Q: The target is a GNAT family N-acetyltransferase from Streptomyces: MEIRKGSAADIPAIVGLFDGAMEWLVSQGRTGQWGERPWSQRPRAVAMVEEYVAKGVPWIAETDGIPVGTLTLSEGPGSYVEPAGEPERYVHLLAARHGSGAGAALLAHAVQETRRAGIPLLRVDCYAGDDGKLVAFYEANGFVRTEAFIGPDGVWPGQVLARRV

The starting nanobody, numbered sequentially along its chain, is: QVQLQESGGGLVQPGGSLRLSCAASGFTFSDYNMSWVRQAPGEGREWVSIISWDSDRTYYVDSVKGRFTIARDNVKNTLYLLMDSLKSDDTAVYYCAKATKPSKSGGPLYWGQGTQVTVSS

Structure prediction before any mutation:
């Protein structure tokens, strides 16, 4: 598995990874995180991906030249979370093919990029609903819970997590 | 000056019931999504429930579904949490929390003072 720096040219692949991840979640009866409608069919979801990619640095995990995961690393959170009050890096748009191991590999890469920039703080946020497995995933990757927030649609349970690097 | 004052906590045996209240002032209560969050000793904060400004939508963490009910009274500016079938794992300080952005938006939370719920035999 290789991790490479992406660009705007990768946006279709990024959206495709979210479509695939969402399809898997729906097959498990889970629709609260990203809904039921494919992101490729939602102009606002595509526009959001475009905005994050333009403002941050997308990273693509590939196996045999095929994208299996992505994240976008930026300098701060989205609109639902307050900036940390110190220099930070922030993970956005993390998606990985189920069972690929790309999620953990991409987070390890984000830690390395944060260290390389001389920045001591890496943060992320996620959906904290259902059985809490997504929060547990970040905790297993060295993140600790900090603040809660309410995300899109007004009843989305959000959790911020932080890692000193 | 936003104020959130929780009440109704206390000591209860397993299987018991409690009703938490949160009196809100200093803002137009009916414009904001409201929530309950809890924190057990030595642990991080855990979501309990969220209710939309108009009560049309609710969220419950899986561990409380079917046992807890969130409700609001926009005339009395009060948020409620009705807790039934309490378990020892429900022991925590319960915080009323207000979204900082109005209506269909989300955002960071403003917290109340908390009320202690203890479930012990």
């Amino acid at each position: 598995m290789e991790i490479r720096k992406g660009s705007a040219a990768d946006i279709p692949a990024i959206v495709g990874l979210f479509d695939g991840a969402m399809e898997w979640l729906v097959s498990q009866g889970r629709t609260g995180q990203w809904g039921e409608r494919p992101w490729s069919q939602r102009p606002r979801a595509v526009a959001m991906v475009e905005e994050y990619v333009a403002k941050g640095v997308p990273w693509i995990a590939e196996t045999d030249g095929i994208p299996v995961g992505t994240l976008t690393l930026s300098e701060g959170p989205g609109s639902y979370v307050e900036p940390a009050g110190e220099p930070e890096r922030y993970v956005h748009l993390l998606a990985a093919r189920h069972g690929s191991g790309a999620g953990a590999a991409l987070l390890a890469h984000a830690v390395q990029e944060t260290r390389r920039a001389g920045i001591p703080l890496l943060r992320v946020d996620c959906y904290a609903g259902d059985d809490g497995k997504l929060v547990a995933f970040y905790e297993a990757n060295g993140f600790v819970r900090t603040e809660a927030f309410i995300g899109p649609d007004g009843v989305w349970p959000g959790q911020v997590l932080a890692r000193r690097v | 000056q936003v104020q959130l004052q929780e009440s109704g906590g206390g000591l209860v045996q397993p299987g018991g019931s409690l009703r938490l209240s949160c009196a809100a002032s200093g803002f137009t209560f009916s414009d904001y999504n409201m929530s309950w969050v809890r924190q057990a000793p030595g642990e991080g904060r855990e979501w309990v429930s969220i209710i939309s400004w108009d009560s049309d939508r609710t969220y419950y963490v899986d561990s409380v579904k079917g046992r807890f009910t969130i409700a609001r009274d926009n005339v009395k500016n009060t948020l409620y949490l009705l807790m039934d079938s309490l378990k020892s794992d429900d022991t925590a300080v319960y915080y009323c929390a207000k979204a900082t952005k109005p209506s269909k938006s989300g955002g960071p939370l403003y917290w109340g003072q908390g009320t202690q719920v203890t479930v012990s035999s």

A: All structures and effects of sequence changes here are computed predictions, not measurements.

Q: In terms of binding, is the nanobody variant G106H/P108A/L109V an improvement or a regression?

A: A large predicted regression. In the starting CDR3, G106 grazes target Y80, I150 and G151, P108 rests against target E82, and L109 covers target A148 and I150. The variant cannot be placed reliably on the target. Added bulk at 106 or lost packing at 108 and 109 could be responsible, but the swaps cannot be separated.

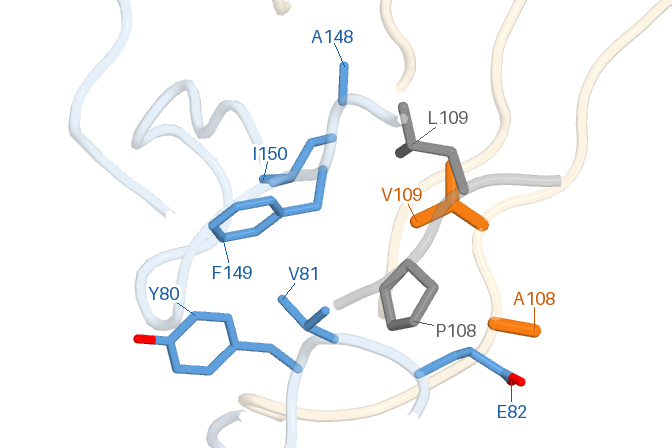
Binder swaps L109V and P108A are shown near target Y80, E82, A148 and I150, with old side chains gray, new ones orange and target residues blue. Only one of the repeated predictions is pictured each time, with dashes for its possible hydrogen bonds; some don't hold up in repeat predictions, and the text doesn't count them.

Q: Does S52M improve complementarity at the interface?

A: No, predicted binding worsens. S52 in CDR2 only brushes target V155, and with methionine no dependable binding arrangement emerges. A long, nonpolar side chain may be a poor match for the polar backbone of this target loop.

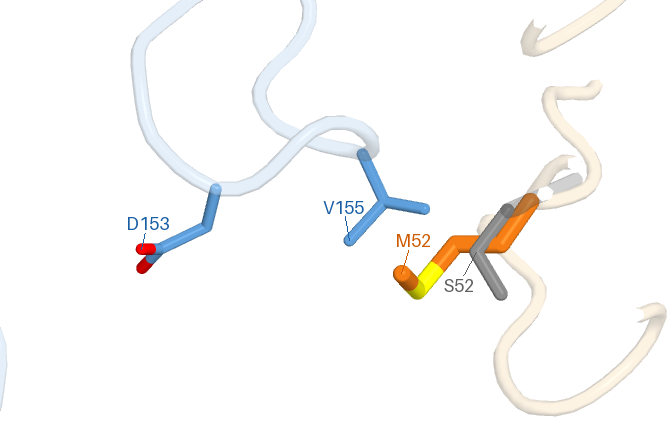
Binder swap S52M is shown beside target D153 and V155.

Q: Is K104N/S105Q/G106I a weaker or stronger partner for the target?

A: Weaker, the prediction suggests. These CDR3 positions start with little contact: K104 skims target D153, S105 has no lasting partner, and G106 lightly meets target Y80, I150 and G151. The variant's placement is uncertain, though a branched residue in place of glycine might restrict the loop's shape.

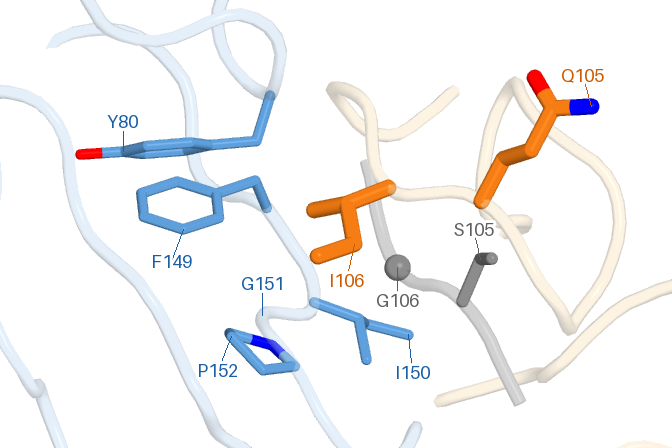
Binder swaps G106I and S105Q are shown near target Y80, I150 and G151.

Q: Suppose Y59L is introduced. What happens to binding?

A: It is expected to weaken. Y59 in CDR2 lies against target G129 and P157, and the leucine variant has no trustworthy modelled position. Glycine and proline offer surfaces that suit a flat ring, which a shorter, branched leucine may cover poorly.

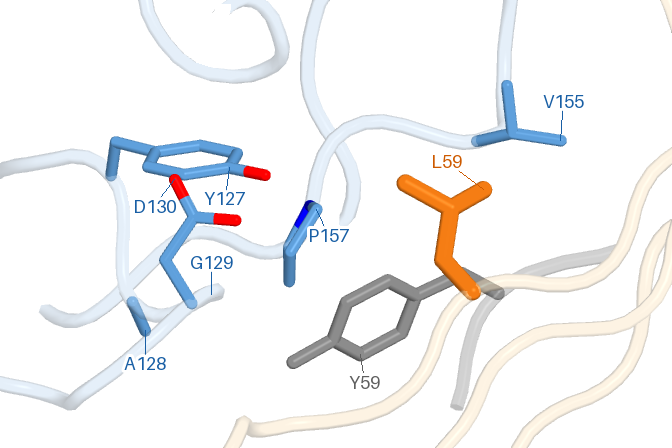
Binder swap Y59L is shown with target G129, V155 and P157.

Q: Is G106S an improvement or a regression over the parent sequence, still the starting one?

A: A predicted improvement, and it becomes the parent sequence. Where glycine only grazes the target, serine settles against target I150. Binder Y59 adds contact with target V155 and binder K101 forms a salt bridge with target E82, while binder W47 and D62 lose hydrogen bonds to the backbone of target G158 and D131, respectively. The benefit may come from the added packing or from these wider adjustments.

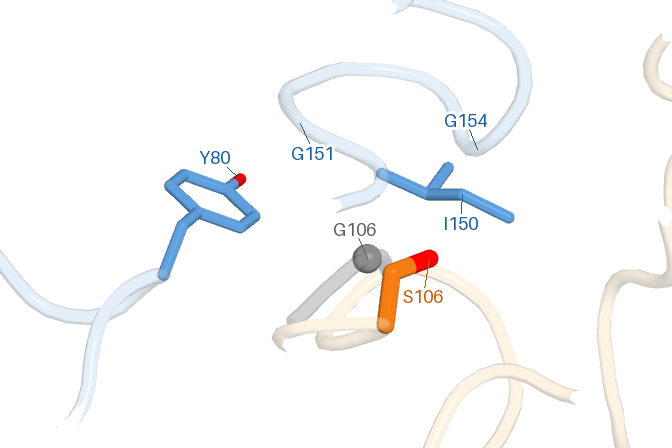
Binder swap G106S is shown with target Y80, I150, G151 and G154.

Q: Does N33S/S52Q/S55G improve the fit to the target?

A: Yes, predicted binding improves greatly, and all three swaps join the parent sequence. In CDR1, S33 keeps asparagine's contact with target G154 and adds a hydrogen bond to its backbone. Q52 goes beyond serine's light touch, packing against target V155 and hydrogen bonding to the backbone of target D153. Position 55 makes no lasting contact either way.

Elsewhere, binder W53 gains contact with target D153, binder D62 trades one like-charged neighbor, target D130, for contact with another, D131, and binder K101 loses its salt bridge. Polar side chains sized to reach the target loop's backbone plausibly explain the gain, but no single swap can be credited.

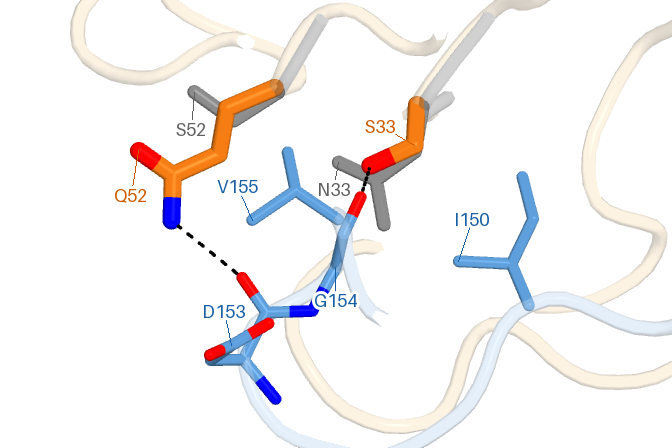
Binder swaps N33S and S52Q are shown with target I150, D153, G154 and V155.

Q: Is the S106L variant a weaker or stronger partner?

A: Much weaker, by prediction. Leucine gives up serine's contact with target I150 and leans on target Y80, perhaps because it is too large for the original spot. Binder D62 stops packing against target D131. Binder K101 regains its salt bridge to target E82 and binder P108 meets target E147, apparently without compensating.

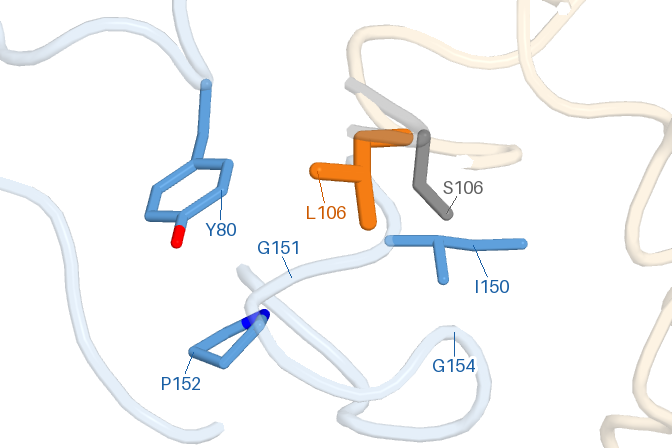
Binder swap S106L is shown with target Y80, I150 and G151.

Q: What would happen to binding with T58L/S106Q/G107I?

A: It is predicted to weaken sharply. Position 58 skims target V155 either way, but Q106 loses the packing against target I150, and I107 loses glycine's backbone-to-backbone hydrogen bond with that same residue. Binder K101 also loses its bond to the backbone of target S79. The bulkier CDR3 probably cannot lie as close, though the blame cannot be divided.

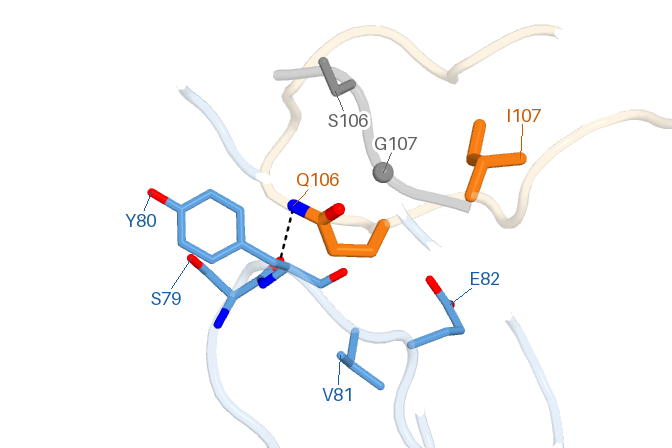
Binder swaps S106Q and G107I are shown near target S79, Y80, V81 and E82, with the old binder laid onto the new pose.

Q: Is S106W an improvement or a regression?

A: A large computed regression. Tryptophan exchanges serine's contact with target I150 for target Y80, G151 and P152. Binder Y59 and D62 gain hydrogen bonds to the backbone of target D130, although D62 also approaches its negative charge. The added contacts do not explain the decline; fitting in such a large ring may strain the loop.

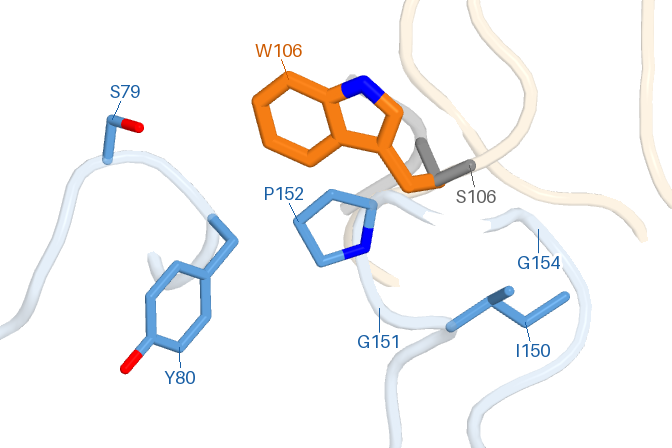
Binder swap S106W is shown with target Y80, I150, G151 and P152.

Q: Does S106G improve complementarity?

A: Yes, modelled binding improves, so glycine returns to the parent sequence. Contact with target I150 becomes lighter, while binder K104 now rests against target D153, possibly helped by a more flexible loop. Since serine is favored before N33S/S52Q/S55G and glycine afterward, the choice between these small residues seems to depend on the surrounding sequence.

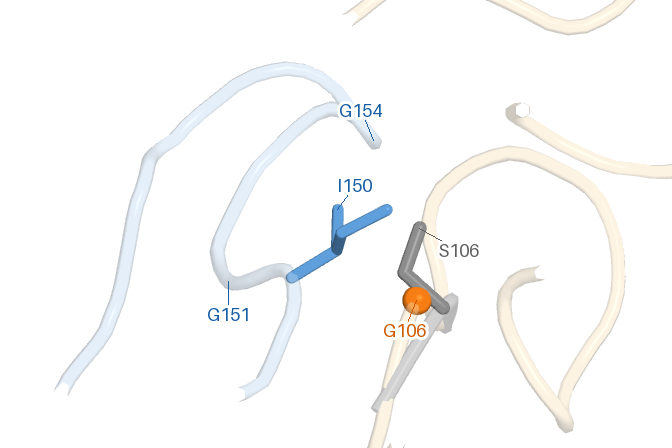
Binder swap S106G is shown with target I150, G151 and G154.

Q: Does Q52K make a weaker or stronger partner?

A: Far weaker, the prediction indicates. Glutamine's hydrogen bond to the backbone of target D153 disappears, and lysine only brushes target D153, G154 and V155, forming no salt bridge despite the nearby acid. Binder S33 and K104 also lose their packing against target G154 and D153, respectively. A well-placed amide seems to matter more here than an opposite charge.

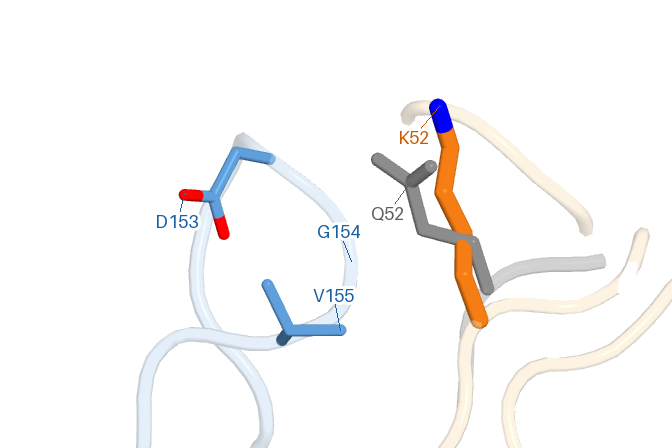
Binder swap Q52K is shown with target D153, G154 and V155.

Q: Suppose A99V is introduced. How does binding respond?

A: It is expected to drop steeply. A99 in CDR3 hardly reaches target I150, whereas valine presses against it. The binder shifts on the target, and its D62 is no longer close to target D131. The extra methyl groups probably displace an interface that is already snug.

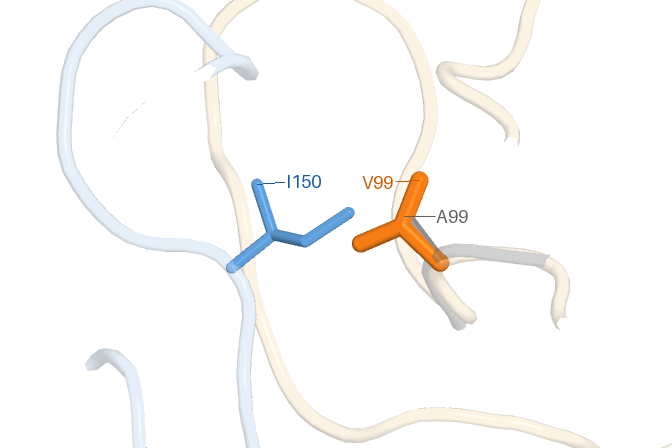
Binder swap A99V is shown beside target I150.

Q: Is S33I/Y59F/L109R an improvement or a regression?

A: A severe predicted regression. In the parent sequence, S33 contacts target I150 and bonds to the backbone of target G154, Y59 lies against target G129 and P157, and L109 covers target A148 and I150. The variant yields no reliable complex. It removes two hydroxyls and puts a charge at a nonpolar contact, any of which could hurt.

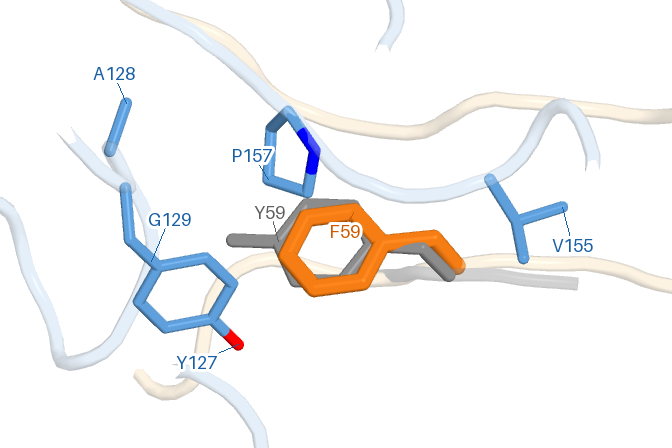
Binder swap Y59F is shown with target G129, V155 and P157.

Q: Does Y59R/K101Q/P108L make the interface more complementary?

A: No, computed binding is much worse. The swaps replace the ring lying against target G129 and P157, the lysine bonded to the backbone of target S79, and a proline that skims target Y80, E82, A148 and F149. The new contacts are too uncertain to read, so lost ring packing and an altered CDR3 shape remain only possible causes.

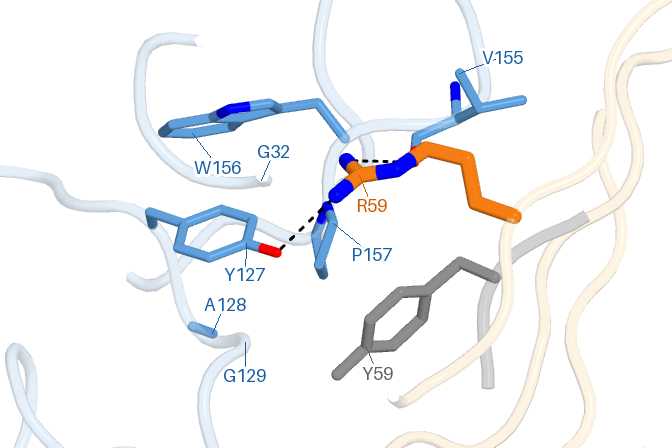
Binder swap Y59R is shown with target G129, W156 and P157.

Q: Is the G106K variant a weaker or stronger partner?

A: Much weaker, as modelled. Glycine sits lightly by target I150, while lysine extends to target Y80. Binder P108 gains contact with target E147, but binder K101 loses its bond to target S79 and binder K104 its packing against target D153. The long side chain appears to disturb its CDR3 neighbors.

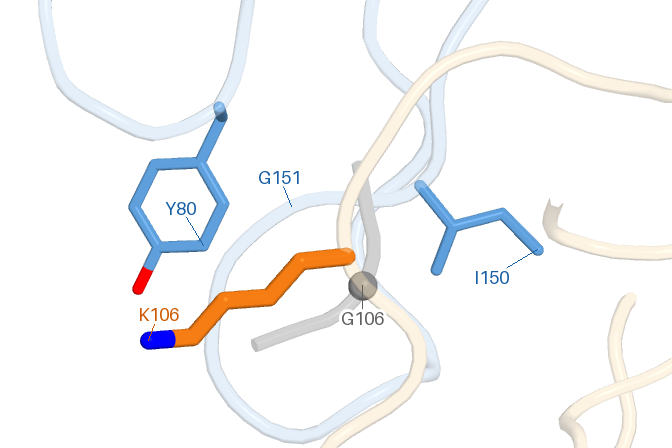
Binder swap G106K is shown with target Y80, I150 and G151.

Q: What would G106Y do to binding?

A: It is predicted to weaken it greatly. Tyrosine also trades the light touch on target I150 for packing against target Y80, and the same binder K101 and K104 contacts vanish. Aliphatic, aromatic and charged side chains all fare badly here, which points to size as the problem.

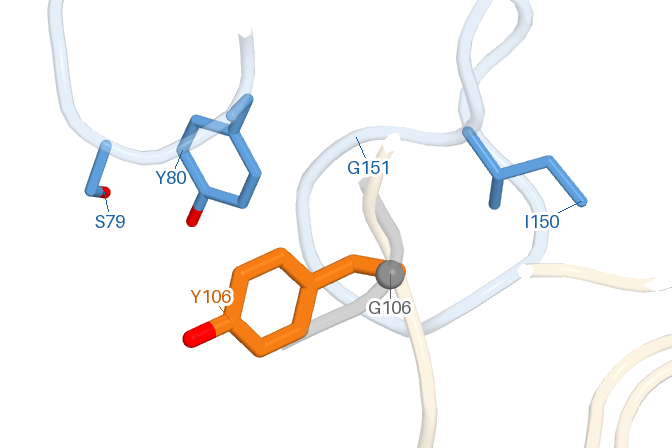
Binder swap G106Y is shown with target S79, Y80, I150 and G151.

Q: Is L109F an improvement or a regression?

A: A large regression in predicted binding. Phenylalanine keeps leucine's contacts with target A148 and I150 and adds target F149, while binder K104 stops packing against target D153. These changes hardly explain so large a drop, though the ring may crowd CDR3.

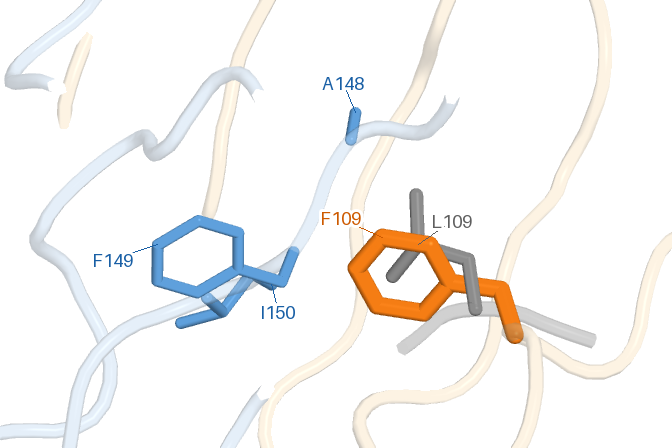
Binder swap L109F is shown with target A148, F149 and I150.

Q: Which design comes out best overall?

A: The one carrying N33S/S52Q/S55G, with glycine back at 106, which is predicted to bind far better than the start: QVQLQESGGGLVQPGGSLRLSCAASGFTFSDYSMSWVRQAPGEGREWVSIIQWDGDRTYYVDSVKGRFTIARDNVKNTLYLLMDSLKSDDTAVYYCAKATKPSKSGGPLYWGQGTQVTVSS

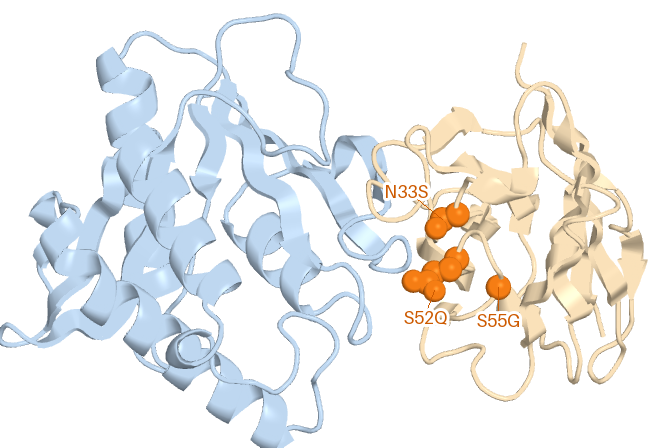
The whole final complex is shown with the target pale blue, the binder pale orange and the side chains that differ from the start as orange spheres.

Q: What does this target want from a binder?

A: The predictions favor nonpolar cover for target A148, F149, I150, V155 and P157, supplied by binder W47, I50 and L109, with the ring of binder Y59 against target G129 and P157. Backbone hydrogen bonds link binder R45 to target R145 and binder G107 to target I150, while binder K101 bonds to the backbone of target S79.

At target D153 and G154, they favor neutral polar side chains that reach the backbone: a short serine at binder 33 and a longer glutamine at 52. Binder W53 and K104 flank target D153, and binder R57 forms a salt bridge with it. The roles of binder R45, W47, I50, W53 and R57 rest on modelled contacts alone, since no variant changes them.

They also favor a compact CDR3, with alanine at 99, glycine at 107, and glycine or, depending on context, serine at 106. They disfavor methionine or lysine at binder 52, leucine at 59, and added bulk at 99, 106 or 109, even where the larger side chain touches more of the target.